Q: The target is a cupin type-2 domain-containing protein.

Target sequence: MDIIKNGAKPTAEGPADYFTGSVAINAPFQASEPARVGGATVSFQPAARTAWHTHPLGQTLIVTEGEGLVQEWGKEAQVISKGDIIWIRPGVKHWHGASSTCAMTHIAIAESLEGKAVDWLEHVSDEQYPQ

Starting nanobody, numbered sequentially along the chain: QVQLQESGGGLVQAGGSLRLSCAASGSTSSIIIYGWYRQAPGKLRELVAAINRRGITVYADSVKGRFTISRDNAKNTVYLQMNSLKAEDTAVYYCNAFTLTRSGFQDYWGQGTQVTVSS

Predicted complex (target, then binder):
């Protein structure tokens, strides 16, 4: 049994290759084989967000604080808030992040398929980002 | 795609000092957190110290004031300076790197280095 205590790991900055704006990554974890689940707690400052991306085995988001957005490619963005659980099906191109006015924190959980949990695509431009 | 190699372990008398090194190779630009962990026989592996890319550190309470984690970005190396060593510090010490890549989060571990503190 492994316990990651709150505050036991330092906050990591979300790399600019995969995020726009100020993003903090906390409590990252990766299961040992034969399990393939991993995740982290991710905090977004207002207007901060992921790049467009897909997950080969899907992604679960659990919003723990604030107000955010999630959007599938070609569909309208949806508001998400504390307590919401979001399931993104395998292969669905999407992004998520904070709203323009409110920070957001979520837990992200995904499984790896053949060593890959995510396929990062292009950044979400300011024109694509809803106000 | 990250390899970690620890060095600097050994036998030391109580009150003495050791400096552990962990050389990282491979996709080192993807590393977001380095950590030092230790495991004594019959105990759970515990975090000793960690450092992020901005140099922010955390320490276990049992080592605060005695141990210092640091990094040399040019050499892709993280260090653990261990001062005022106690018998209770006897353990295998492991280097850890947590990465975020195009494939997601991944953990990498070194094979460990033995530290033995004698009376």
């Amino acid at each position: 049994m492994d316990i990651i205590k709150n505050g036991a790991k330092p906050t990591a900055e979300g790399p600019a290759d995969y995020f726009t704006g100020s993003v903090a990554i906390n409590a990252p974890f990766q299961a040992s084989e034969p399990a393939r689940v991993g995740g982290a707690t991710v905090s977004f400052q207002p207007a901060a967000r992921t790049a467009w991306h897909t997950h080969p085995l899907g992604q679960t988001l659990i919003v723990t604080e604030g107000e955010g957005l999630v959007q599938e490619w070609g569909k309208e963005a949806q508001v998400i808030s504390k307590g919401d659980i979001i399931w993104i099906r395998p292969g669905v191109k999407h992004w998520h992040g904070a709203s323009s006015t409110c920070a957001m924190t979520h837990i992200a959980i995904a499984e790896s398929l053949e060593g890959k949990a995510v396929d990062w695509l292009e950044h979400v431009s300011d024109e694509q980002y809803p106000q | 795609q990250v390899q970690l190699q620890e060095s600097g372990g050994g036998l030391v008398q109580a009150g003495g000092s050791l400096r552990l090194s962990c050389a990282a190779s491979g996709s080192t630009s993807s590393i977001i957190i380095y950590g030092w962990y230790r495991q004594a026989p019959g105990k759970l592996r515990e975090l000793v110290a960690a450092i992020n890319r901005r140099g922010i550190t955390v320490y276990a309470d049992s080592v605060k004031g005695r141990f210092t984690i640091s990094r040399d970005n040019a050499k892709n190396t993280v260090y653990l300076q261990m001062n005022s060593l106690k018998a209770e510090d006897t353990a295998v010490y492991y280097c850890n790197a947590f990465t975020l890549t195009r494939s997601g989060f991944q953990d990498y571990w070194g094979q460990g280095t033995q530290v033995t503190v004698s009376s």

A: All structures and binding changes here come from computational prediction, not laboratory measurement.

Q: What does the first trial, N52D/V58E in the binder's CDR2, do?

A: It is predicted to be harmless, with no real gain, so the starting design remains the baseline. Asn52 lay against target Pro10 and hydrogen-bonded to the Thr11 backbone; aspartate keeps neither contact. Glu58 still meets target Pro10 but leaves Lys9. New packing elsewhere may compensate.

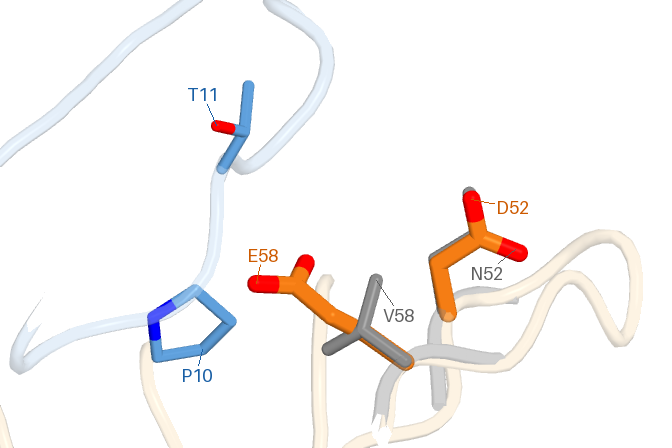
N52D/V58E near target Pro10 and Thr11, with the old binder overlaid on the new pose, old side chains gray, new ones orange and target residues blue. Dashes in these pictures mark polar contacts in a single prediction; the text follows the consensus of the predictions, so the two can differ.

Q: What about I32L in CDR1 with F105L in CDR3?

A: Predicted affinity increases, and this becomes the baseline. Binder Leu32 rests on target Ala12, as isoleucine did. Phe105 covered target Ile25, Pro28, Gly39 and Ala40, whereas leucine packs only against Gly39. The smaller side chain may let the binder settle differently, since its Tyr37 and Gln106 gain hydrogen bonds to target Lys9 and the Gly115 backbone. Neither mutation can be credited alone.

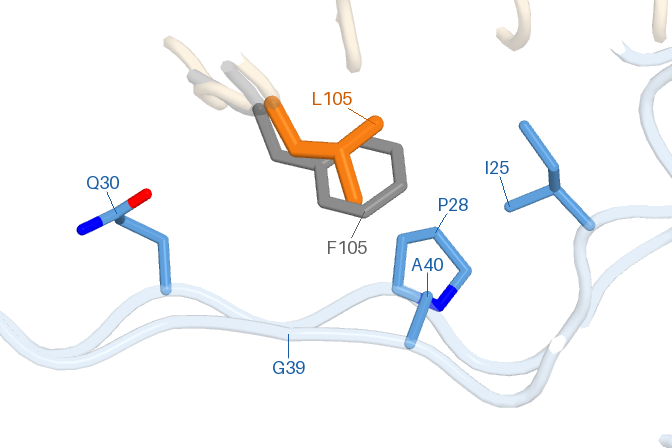
F105L with target Ile25, Pro28, Gln30, Gly39 and Ala40.

Q: How does R102K/S103N/D107E, all in CDR3, fare?

A: It is expected to enhance affinity, and all three carry forward. Lys102 keeps the main-chain hydrogen bond to target Tyr18 but gives up arginine's packing there and its contacts with Trp120. Asn103, like serine, touches target Lys116 and pairs backbones with Ala117, though no longer with Val118. Glu107 adds a main-chain hydrogen bond to target Gln30. With contacts mostly lost, the gain is hard to explain.

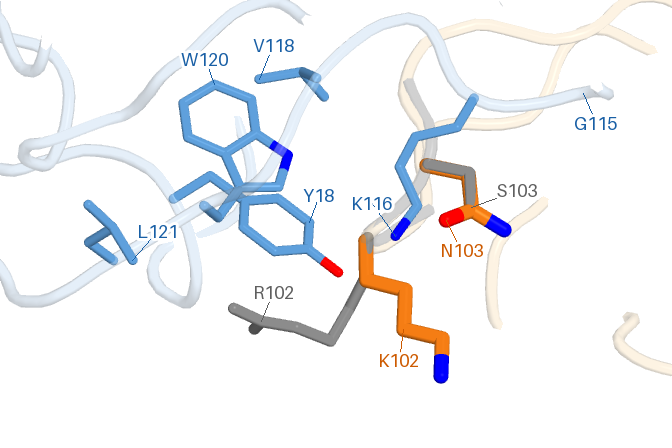
R102K and S103N with target Tyr18, Lys116, Val118 and Trp120.

Q: And I56R in CDR2 with Q106F in CDR3?

A: The pair is predicted to be tolerated but no better, so the baseline stands. Binder position 56 only grazes target Pro10 either way. Phe106 trades glutamine's hydrogen bond to the target's Gly115 backbone for packing against Ser112, perhaps an even exchange.

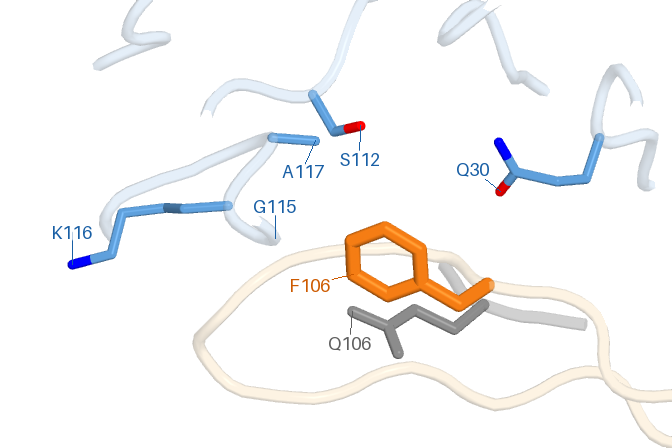
Q106F with target Gln30, Ser112 and Gly115.

Q: What happens with T101F/K102L in CDR3?

A: Predicted affinity decreases sharply, and the pair is dropped. The binder's main chain at these positions hydrogen-bonded to target Trp120 and Tyr18, and both bonds disappear. Phe101 merely brushes those rings, while Leu102 leans on Tyr18. The hydrophobic replacements may shift the loop out of bonding position.

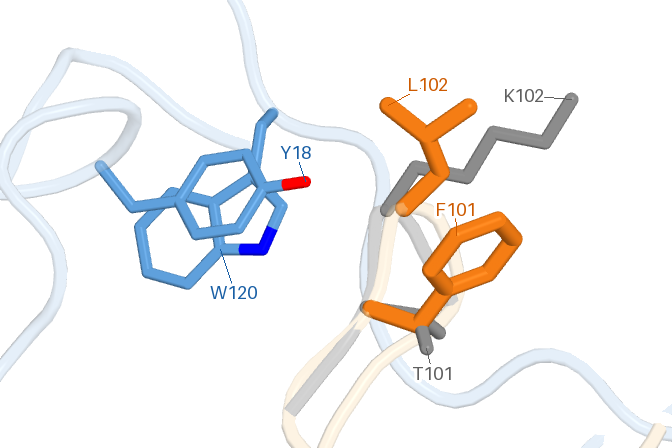
T101F and K102L with target Tyr18 and Trp120.

Q: What comes of I51E in CDR2 with G104L in CDR3?

A: The calculation strongly disfavors it. Binder position 51 loses its faint contact with target Pro10. Gly104 sat lightly against target Val118; leucine also reaches Ser112, Gly115 and Ala117 without packing firmly. Binder contacts with target Met1, Asp2 and Pro28 vanish. Crowding at 104 is plausible, but so is a fold disturbed by the new charge at 51.

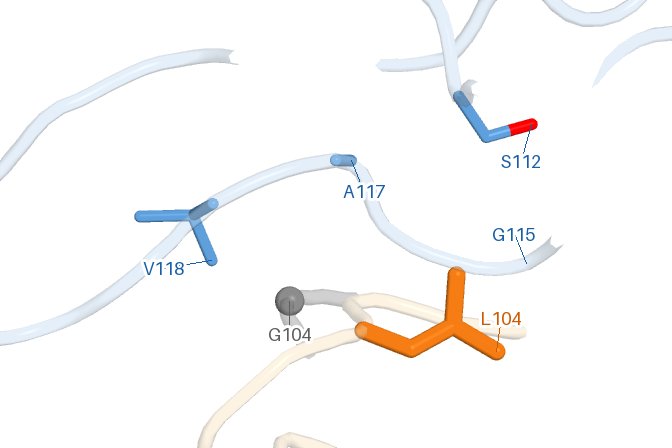
G104L with target Ser112, Gly115, Ala117 and Val118.

Q: How about R54Y in CDR2 with N103F?

A: This is predicted to be very damaging. Binder Arg54 formed a salt bridge with target Glu13, which tyrosine replaces with a neutral hydrogen bond. Phe103 keeps the contact with target Lys116 and extends the backbone pairing to Val118, although binder Gln106 loses its bond to Gly115. The missing charge pair is a likely cause, but it is not isolated.

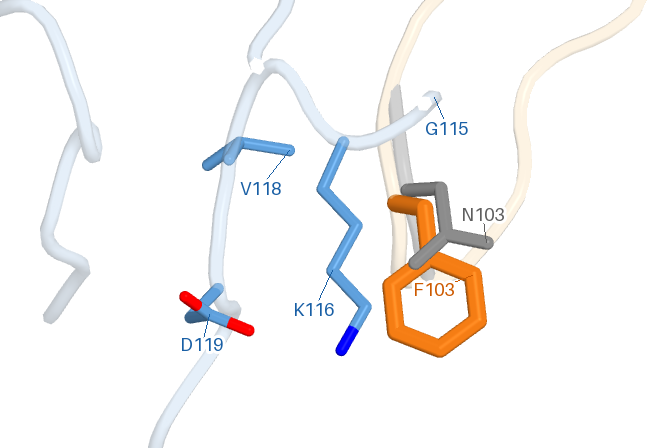
N103F with target Gly115, Lys116, Val118 and Asp119.

Q: What is the outcome for Y34T/V58E/N103Y, spanning all three CDRs?

A: Predicted affinity is essentially unchanged, as is the baseline. Binder position 34 has no lasting target contact before or after. Glu58 lies along target Ala8, Lys9 and Pro10 like valine, and Tyr103 pairs backbones with Ala117 and now Val118. A ring evidently can fit at 103, which strengthens the suspicion against R54Y.

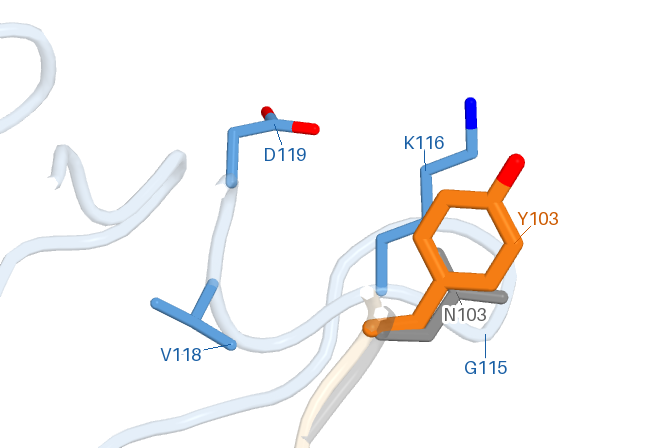
N103Y with target Gly115, Lys116, Val118 and Asp119.

Q: What does T101S/L105D do?

A: It is expected to reduce affinity greatly. Binder Ser101 preserves the main-chain bond to target Trp120. Leu105 sat loosely by target Pro28, Gln30, Gly39 and Ala40, and aspartate stays nearby, where a charge probably suits the largely nonpolar surface poorly. Binder Ile33 and Phe98 also lose their hold on target Pro28 and Phe29, respectively.

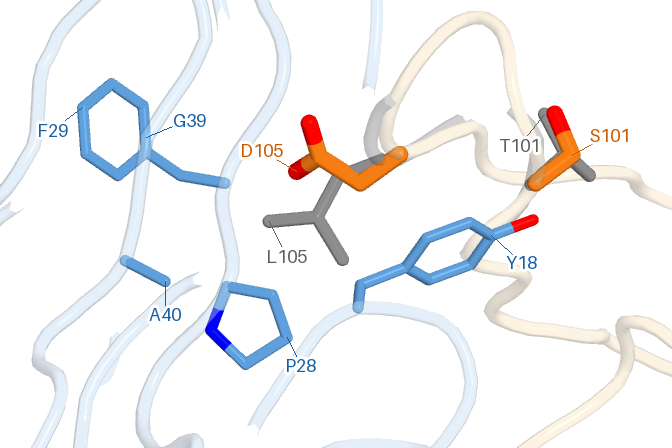
T101S and L105D with target Tyr18, Pro28, Phe29 and Gly39.

Q: And T101I/L105R, at the same positions?

A: These are predicted to be very harmful. Binder Ile101 loses the bond to target Trp120, as phenylalanine did. Arg105 reaches target Gly39, but the same Ile33 and Phe98 contacts go, and a new salt bridge from binder Glu107 to target Lys9 brings no rescue. Either charge may be unwelcome at 105, though position 101 changes in both trials.

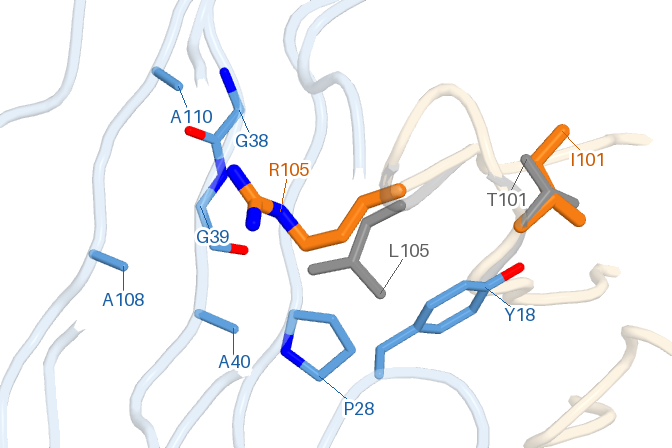
T101I and L105R with target Tyr18, Pro28, Gly39 and Ala40.

Q: Where does L32Y/G104N/Q106L lead?

A: It is heavily disfavored by the calculation. The old residues met target Ala12, Val118 and Gly115, respectively, but the mutant has no reliable modelled placement, so its contacts cannot be read. Replacing binder Gly104 is one suspect among the three.

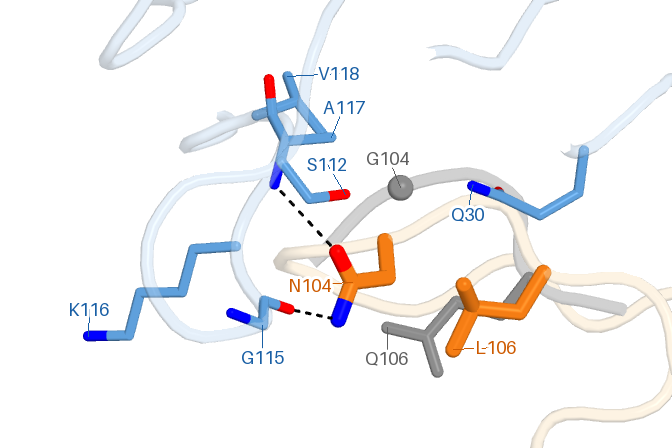
G104N and Q106L with target Ser112, Gly115 and Val118.

Q: What about T101D/Q106F?

A: This is predicted to be advantageous and becomes the baseline. Binder Asp101 retains the main-chain bond to target Trp120, and Phe106 again exchanges the Gly115 bond for packing on Ser112. Binder Asn103 gains backbone pairing with target Val118, and Leu105 settles against Pro28. Q106F brought those same gains alongside I56R without predicted benefit, hinting that aspartate contributes, though its contacts do not show how.

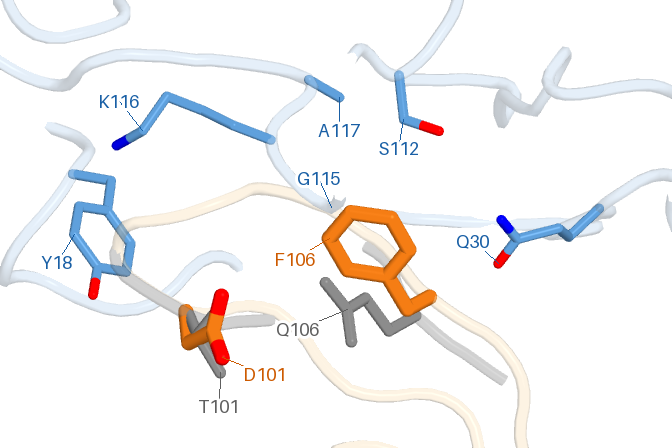
T101D and Q106F with target Tyr18, Ser112 and Gly115.

Q: How does V58A/G104A turn out?

A: Predicted affinity falls steeply. Binder Val58 packed along target Ala8, Lys9 and Pro10, while the shorter alanine only skims Ala8 and Pro10. Ala104 edges toward target Gly115 and Ala117, and binder Phe106 leaves Ser112. Lost packing may matter, or position 104 may need glycine's small size and backbone freedom.

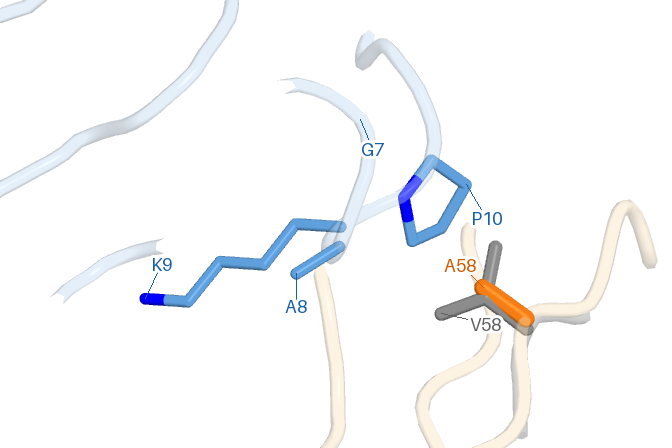
V58A with target Gly7, Ala8, Lys9 and Pro10.

Q: What follows from I56R/F98L/N103R?

A: The calculation shows no clear preference, so the baseline holds. Binder Arg56 makes no stable contact, and Leu98 in CDR3 keeps target Pro28 but loses Phe29. Arg103 gives up asparagine's hydrogen bond to target Lys116 while preserving the backbone pairing. Binder Ile33 and Asn52 lose contacts too, perhaps offset by new packing on target Pro10, Pro15 and Ile25.

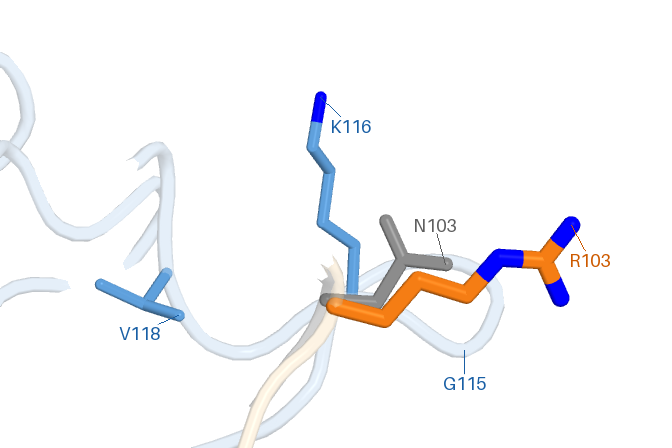
N103R with target Gly115, Lys116 and Val118.

Q: And L100Q/F106Y in CDR3?

A: A large drop in affinity is predicted. Binder Gln100 still lies against target Pro15 and Tyr18, but a polar amide probably suits those rings less well than leucine. Tyr106 swaps packing on target Ser112 for a hydrogen bond to the Gly115 backbone. Binder Ile33 and Asn52 also lose contacts, but did so in the previous trial without predicted cost.

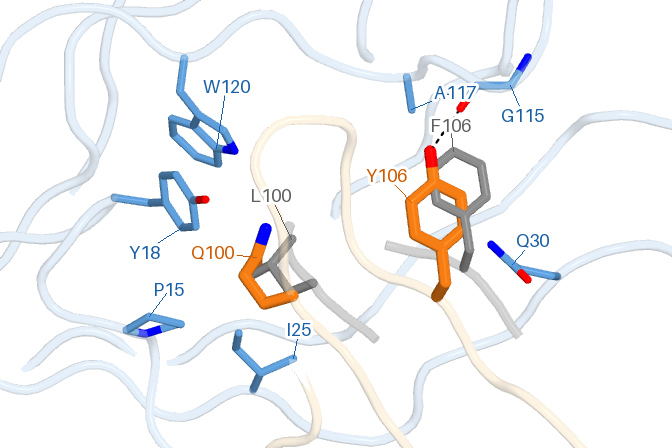
L100Q and F106Y with target Pro15, Tyr18 and Gly115.

Q: What does I33V/I56R/N103R do?

A: It is expected to reduce affinity. Binder Val33 in CDR1 keeps target Pro10 and Ala12 but no longer reaches Pro28. Arg56 brushes target Thr11, and Arg103 again loses the Lys116 bond. Both arginines appeared in a neutral trial, so the shortening at 33 is the likelier cause.

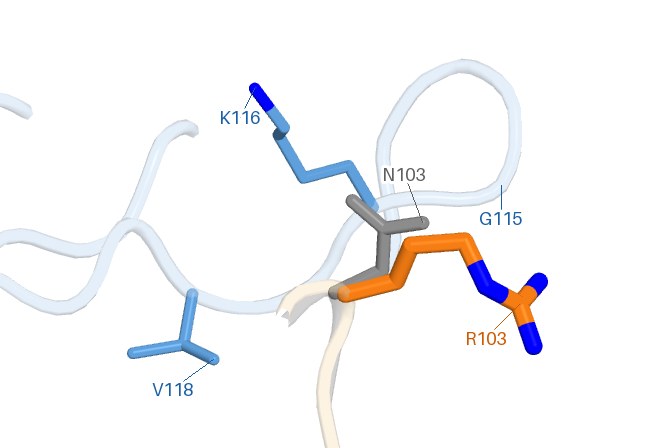
N103R with target Gly115, Lys116 and Val118.

Q: How does A50V in CDR2 fare with N103R?

A: The pair is predicted to be harmful. Binder Ala50 sat against target Pro10; valine also reaches Lys9, while binder Val58 loses that contact, suggesting crowding. Arg103 hydrogen-bonds to the target's Gly115 backbone in place of Lys116, and its share of the decline is uncertain.

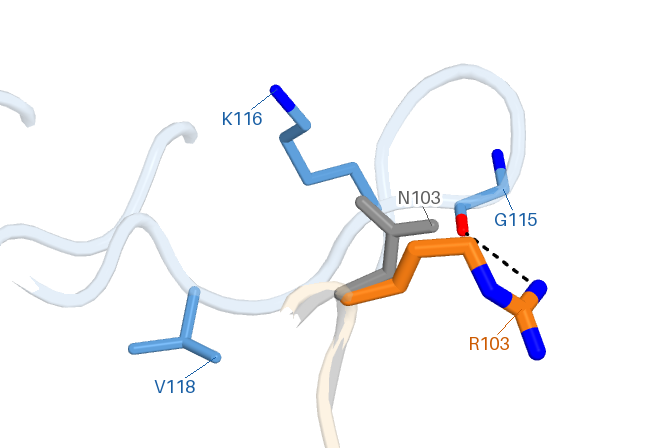
N103R with target Gly115, Lys116 and Val118.

Q: Which design is best overall?

A: The baseline carrying I32L/T101D/R102K/S103N/F105L/Q106F/D107E. Its predicted affinity is far above the starting design's, and its interface is modelled with confidence.

Final sequence: QVQLQESGGGLVQAGGSLRLSCAASGSTSSILIYGWYRQAPGKLRELVAAINRRGITVYADSVKGRFTISRDNAKNTVYLQMNSLKAEDTAVYYCNAFTLDKNGLFEYWGQGTQVTVSS

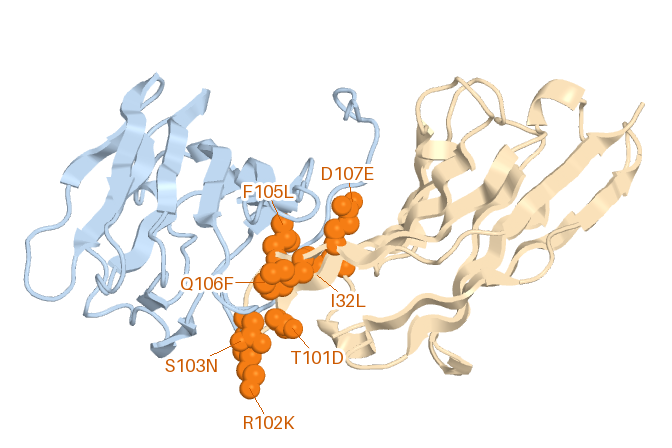
The final complex, with the target pale blue, the binder pale orange and side chains that differ from the start as orange spheres.

Q: What does this target want from a binder?

A: The predictions favor close packing on the target's Ala8 to Ala12 stretch, using binder Leu32, Ile33, Leu47, a small Ala50 and Val58, where glutamate is also tolerated. Binder Arg54 and framework Arg45 supply positive partners for target Glu13 and Asp2.

In CDR3, they favor nonpolar side chains at 98, 100 and 105, facing target Pro15, Tyr18, Pro28 and Phe29, with Phe106 against Ser112. The main chain at binder 101 to 103 bonds to target Trp120, Tyr18, Ala117 and Val118. Aspartate is the preferred residue at 101, while 103 accepts varied side chains.

They disfavor replacing binder Gly104 or Arg54, large hydrophobic residues at 101, charge at 105, a polar residue at 100, shortening 33 and enlarging 50. Each preference is inferred from mutations made in combination.